Scientist: The target is a NIPSNAP family protein from Micromonosporaceae: MITCVVHYVIDPAQIEAFERFAREWMRLVAKHGGVHHGYFLPAEGASDRAEALFSFESLAAYERYRTRFGNDPEFVAADQIREDSGCVLRYERTFMRPFLPST

The starting binder is a nanobody: QVKLEESGGGLVQAGRSLRLSCAASEHIFLNYNTGWFRQAPGKERESVAVIRDFNGRTSYADSVKGRFTISRDNAKKTLYLQMNSLKPEDTAVYYCAASRTSERDWDSWGQGTQVTVSS

Where do they meet, numbering each chain sequentially rather than by an antibody scheme?

Colleague: The site spans target helices, including Phe21, Trp25, Arg66, Asp79, Arg82 and Glu83, and strands carrying Tyr8 and Arg90 through Arg93. All three nanobody CDR loops reach it. The structures and outcomes are computed rather than measured, reflecting how a predictive model rates each variant's interface.

Scientist: Binder Gly56, in CDR2, only grazes target Phe69. What about Gly56 to Asn?

Colleague: The prediction is about level, so the starting design remains the current lead. Asn hydrogen-bonds to the backbone of target Arg66, with no evident benefit.

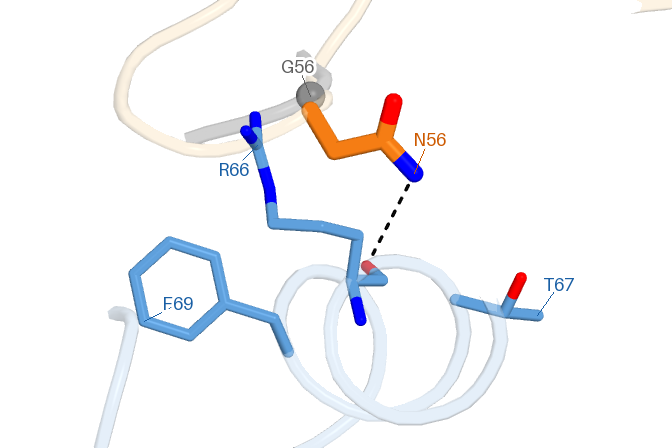
Gly56 to Asn, with the old residue gray, the new one orange, and target Arg66, Thr67 and Phe69 blue. Only one of the repeated predictions is pictured each time, with dashes for its possible hydrogen bonds; some don't hold up in repeat predictions, and the text doesn't count them.

Scientist: In CDR3, Glu103 forms a salt bridge with target Arg82. How does Glu103 to Leu fare?

Colleague: It is disfavored by the calculation. No reliable pose emerges, but losing the charge pair is a plausible cause.

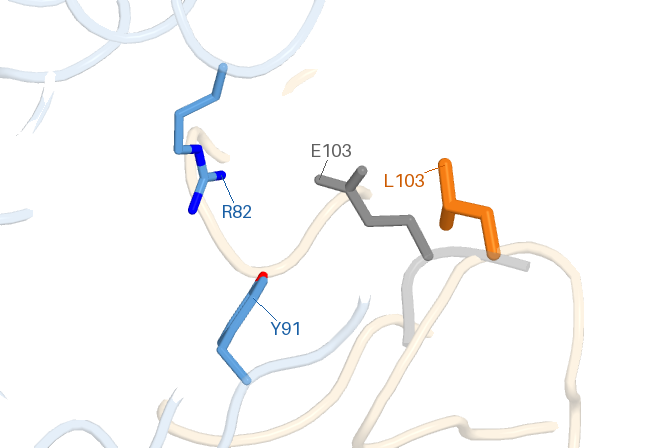
Glu103 to Leu, with target Arg82 and Tyr91.

Scientist: Take Asn33 to Phe in CDR1 with Asp53 to Tyr in CDR2. Both original residues hydrogen-bond to target Tyr91, and Asp53 also forms salt bridges with target Arg66 and Arg93.

Colleague: The pair comes out behind in the prediction, and its placement is uncertain. Bulky rings may suit this polar patch poorly, though neither swap can be blamed alone.

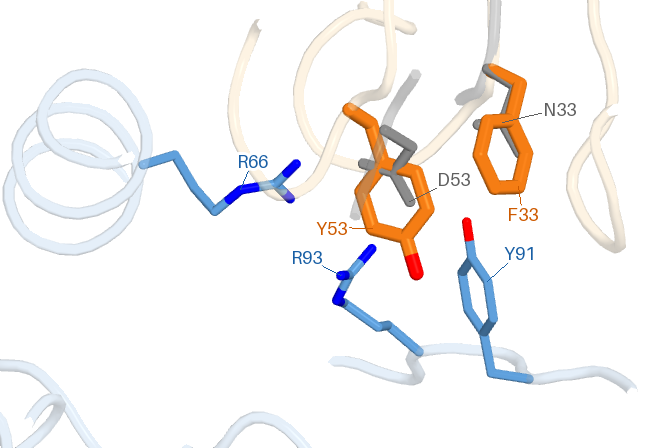
Asp53 to Tyr and Asn33 to Phe, overlaid on the earlier pose, with target Arg66, Tyr91 and Arg93.

Scientist: CDR2's Phe54 nestles among target Tyr8, Phe21, Trp25, Asp79, Arg82 and Tyr91. What does Phe54 to Val do?

Colleague: The calculation disfavors it and gives no dependable pose. Val is probably too small to fill that largely aromatic pocket.

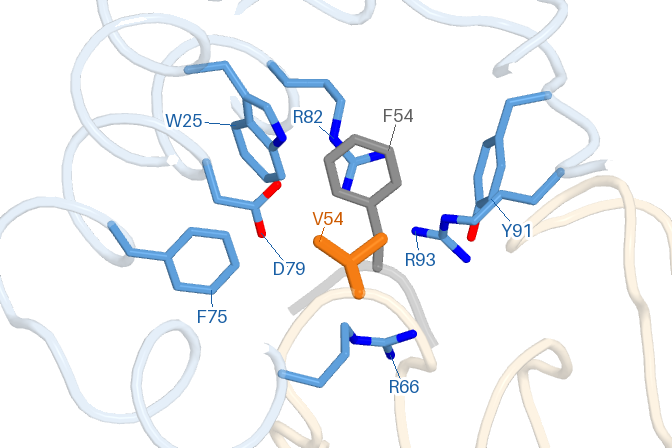
Phe54 to Val, with target Trp25, Asp79, Arg82 and Tyr91.

Scientist: And binder Asp53 to Lys alone, where Asp pairs with the two target arginines?

Colleague: That variant falls behind in the prediction. Its contacts are unresolved, but a positive charge would likely turn attraction to target Arg66 and Arg93 into repulsion.

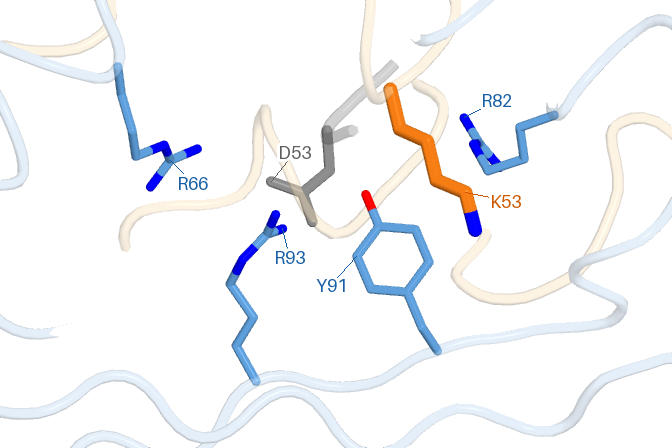
Asp53 to Lys, with target Arg66, Arg82, Tyr91 and Arg93.

Scientist: CDR3's Thr101 rests against target Glu92 and bonds backbone to backbone with target Tyr91. What about Thr101 to Asn?

Colleague: It comes out ahead in the prediction and becomes the current lead. Asn hydrogen-bonds to the backbone of target Tyr91. Binder Phe54 gains backbone bonds to target Tyr91 and Arg93, while binder Leu30 leaves target Tyr62 and Arg66, so the benefit may come from a wider resettling.

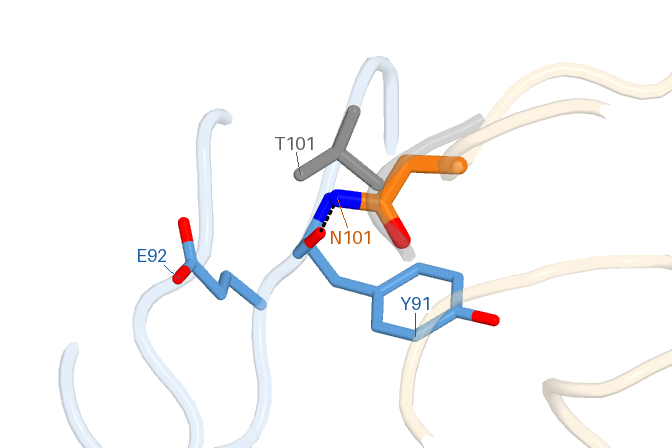
Thr101 to Asn, with target Tyr91 and Glu92.

Scientist: Binder Gly56 now brushes target Arg66 and Phe69. What does Gly56 to Asn do here?

Colleague: Here it is favored by the calculation and is kept. Asn bonds to the backbone of target Arg66 and lies against both residues, although binder Asn101 loses its bond to target Tyr91. The same swap was neutral earlier, so its value apparently depends on how the loops sit.

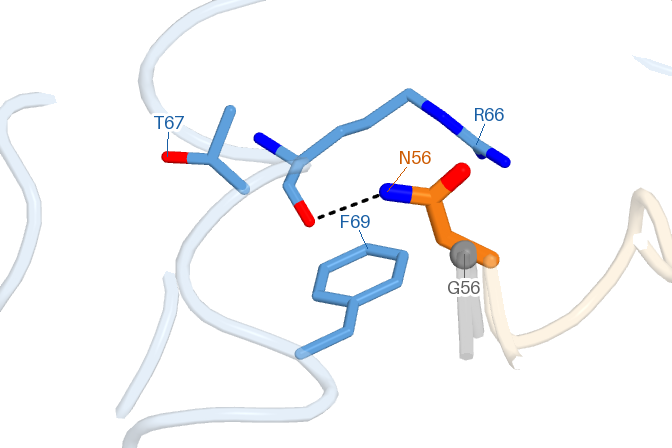
Gly56 to Asn, with target Arg66, Thr67 and Phe69.

Scientist: Next door, binder Asn55 hydrogen-bonds to target Asp79 and Glu83. How about Asn55 to Asp?

Colleague: The prediction puts it behind. A negative charge now sits beside two target acids, and repulsion probably replaces the hydrogen bonds.

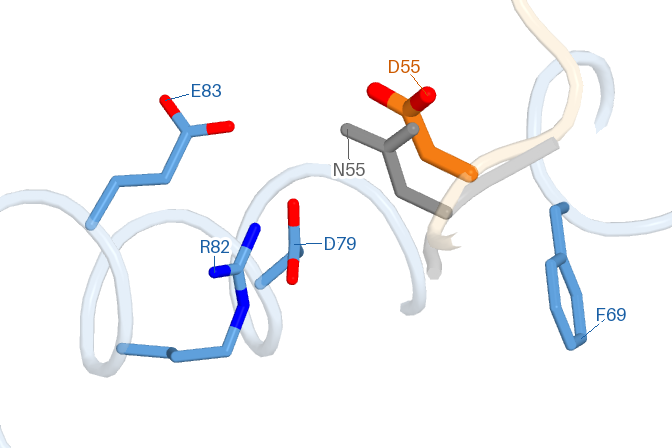
Asn55 to Asp, with target Phe69, Asp79, Arg82 and Glu83.

Scientist: Consider binder Leu30 to Lys, Asp53 to Glu and Phe54 to Met together. CDR1's Leu30 touches target Arg93 and Phe95, Asp53 holds its salt bridges, and Phe54 occupies the pocket.

Colleague: This variant is strongly disfavored by the calculation. Without a trustworthy pose, the cause is unclear. Losing the pocket's ring may contribute, but the swaps cannot be separated.

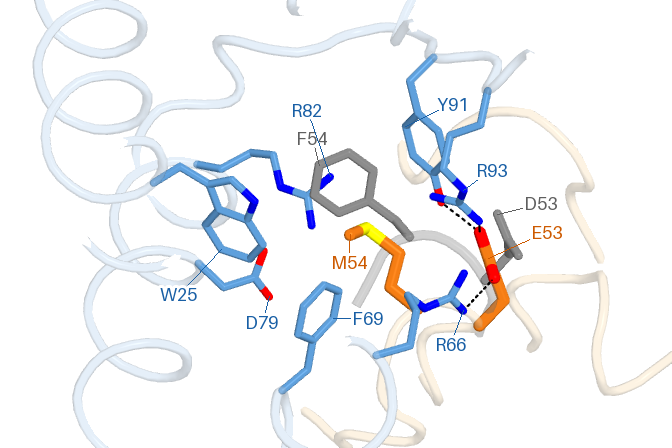
Phe54 to Met and Asp53 to Glu, with target Trp25, Arg66, Tyr91 and Arg93.

Scientist: CDR1's Asn31 contacts target Glu92 and Arg93, bonding to the latter's backbone. What happens with Asn31 to Asp?

Colleague: It comes out behind in the prediction, despite a new salt bridge with target Arg93. Binder Phe54 loses its backbone bond to that arginine, which may outweigh the gain.

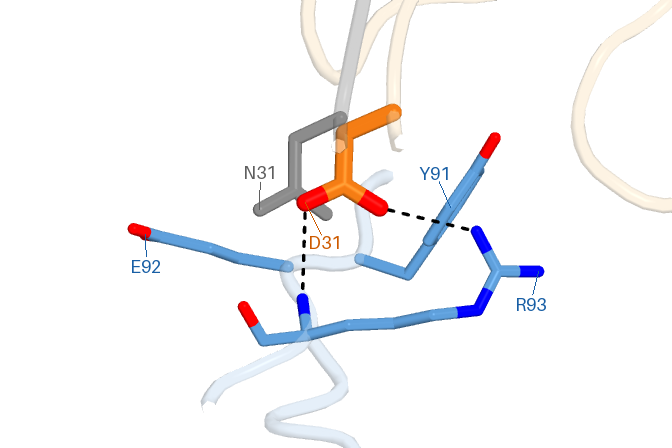
Asn31 to Asp, with target Tyr91, Glu92 and Arg93.

Scientist: What about binder Phe54 to Tyr in the pocket, plus Ser102 to Gly at a CDR3 position without stable contact?

Colleague: The calculation disfavors the pair. Tyr keeps target Arg82 and Tyr91 but loses Tyr8 and Phe21, while Gly only skims Tyr91. The hydroxyl may fit the pocket poorly, though Gly could also loosen CDR3.

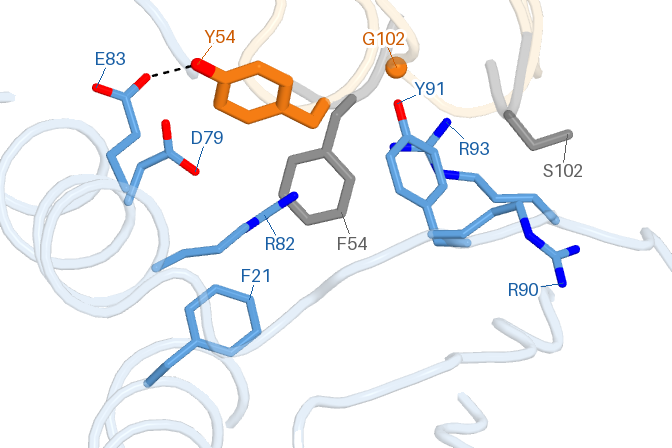
Phe54 to Tyr and Ser102 to Gly, with target Phe21, Arg82, Arg90 and Tyr91.

Scientist: Binder Asn101 now hardly reaches target Tyr91. And Asn101 to Ser?

Colleague: The two are roughly tied in the prediction, so Asn stays. Ser settles against target Tyr91, suggesting that either small polar residue can serve.

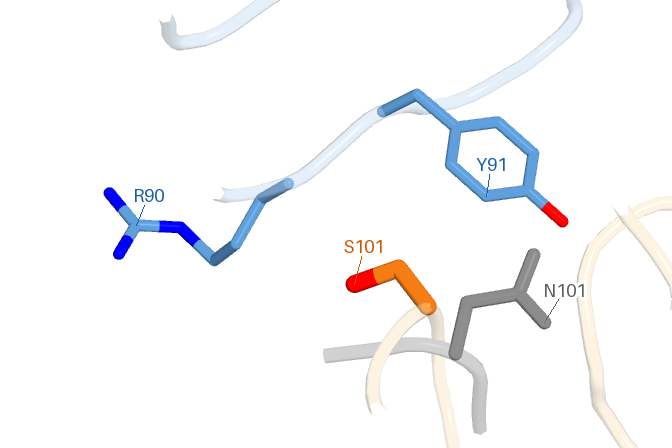
Asn101 to Ser, with target Arg90 and Tyr91.

Scientist: Take binder Asn33 to Asp with Phe54 to Trp. Asn33 now has no lasting contact, while Phe54 touches target Tyr8, Phe21, Arg82 and Tyr91.

Colleague: The pair is favored by the calculation, and both join the current lead. Trp keeps those contacts, adds packing with target Trp25 and Arg93, and hydrogen-bonds to target Asp79. Binder Asp33 makes no stable contact, and binder Asn56 loses its bond to target Arg66. The larger ring with its NH donor is the likelier explanation, but no variant isolates it.

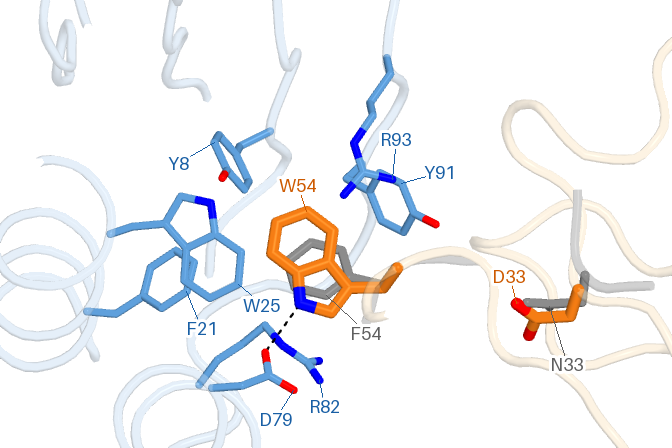
Phe54 to Trp and Asn33 to Asp, with target Tyr8, Phe21, Trp25, Asp79 and Tyr91.

Scientist: What of Ile28 to Thr, Thr58 to Ile and Ser99 to Lys, one in each CDR? None of the originals consistently touches the target.

Colleague: Together they come out ahead in the prediction and are carried forward. The new residues make no lasting contacts either. Binder Asn56 now bonds to both the backbone and side chain of target Arg66, perhaps through a change in loop shape, but direct contacts don't explain the result.

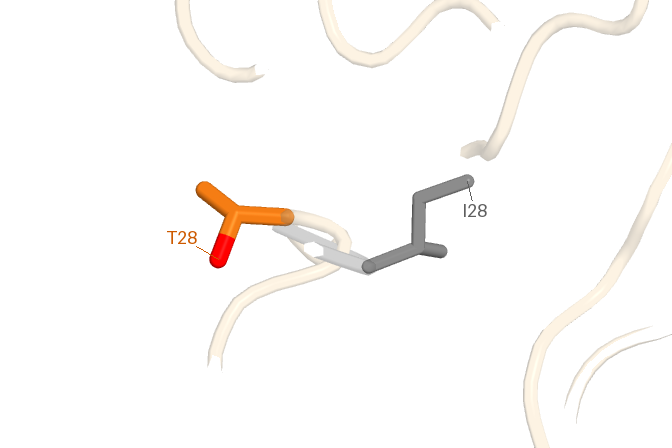
Ile28 to Thr, with the earlier binder overlaid on the variant's pose and no target residue near enough to draw.

Scientist: In CDR3, Arg100 forms a salt bridge with target Glu92, and Asn101 now bonds to target Tyr91. How do Arg100 to His and Asn101 to Gln fare?

Colleague: They are disfavored by the calculation. His touches target Glu92 without the salt bridge, and Gln bonds backbone to backbone with target Tyr91. Binder Asp53 and Trp54 also lose some contact with target Arg93. The missing charge pair may matter, but either swap could be responsible.

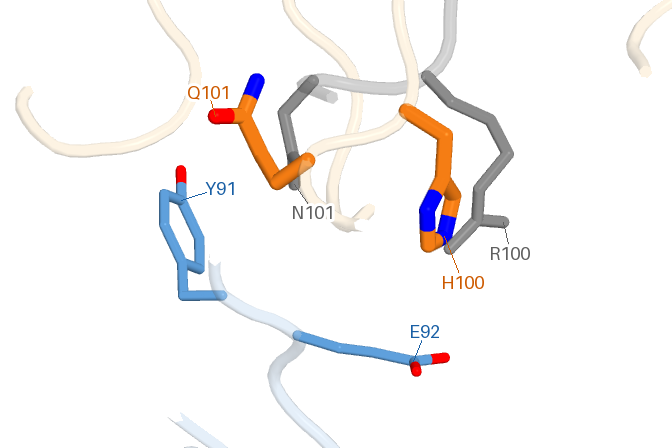
Asn101 to Gln and Arg100 to His, with target Tyr91 and Glu92.

Scientist: Consider binder Asn31 to Asp, Trp54 to His and Asn101 to Tyr. Asn31 lies against target Glu92 and Arg93, Trp54 fills the pocket, and Asn101 bonds to target Tyr91.

Colleague: That variant lands far behind in the prediction. Asp pairs with target Arg93, and Tyr touches target Tyr91 without a hydrogen bond. His bonds to target Asp79 and Arg82 but loses Tyr8 and Phe21. An underfilled pocket is plausible, though Asn31 to Asp was also disfavored alone.

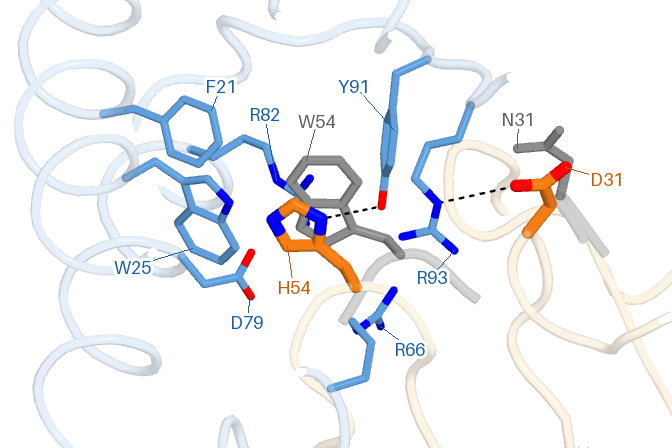
Trp54 to His and Asn31 to Asp, with target Phe21, Asp79, Arg82, Tyr91 and Arg93.

Scientist: Which design is best overall?

Colleague: The one carrying Thr28, Asp33, Trp54, Asn56, Ile58, Lys99 and Asn101. It has a confidently modelled interface and comes out far ahead of the start in the prediction: QVKLEESGGGLVQAGRSLRLSCAASEHTFLNYDTGWFRQAPGKERESVAVIRDWNNRISYADSVKGRFTISRDNAKKTLYLQMNSLKPEDTAVYYCAAKRNSERDWDSWGQGTQVTVSS

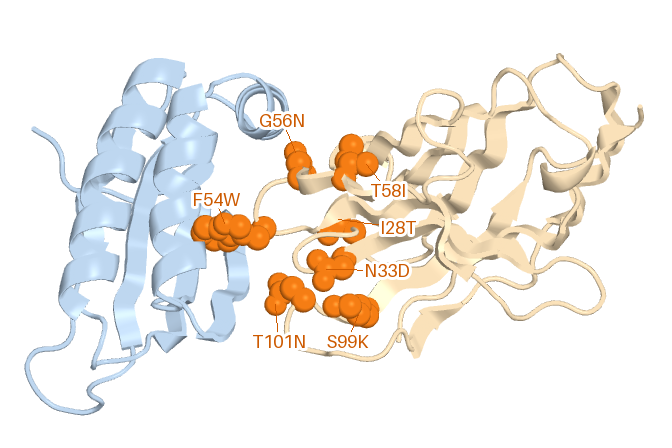
The whole final complex, with the target pale blue, the binder pale orange and side chains that differ from the start as orange spheres.

Scientist: So what does this target want from a binder?

Colleague: The predictions favor an interface centered on CDR2. Binder position 54 suits a large, mostly nonpolar ring that reaches target Tyr8 and Phe21, with Trp also bonding to Asp79. Around it, they favor binder Asp53 by target Arg93, neutral Asn55 by target Asp79 and, depending on context, Asn56 against target Arg66.

In the binder's other loops, they favor keeping Asn31 neutral, a small polar residue at 101 and Glu at 103, and probably Arg100 opposite target Glu92. They argue against shrinking residue 54, placing a positive charge at 53, or adding acids at 31 or 55.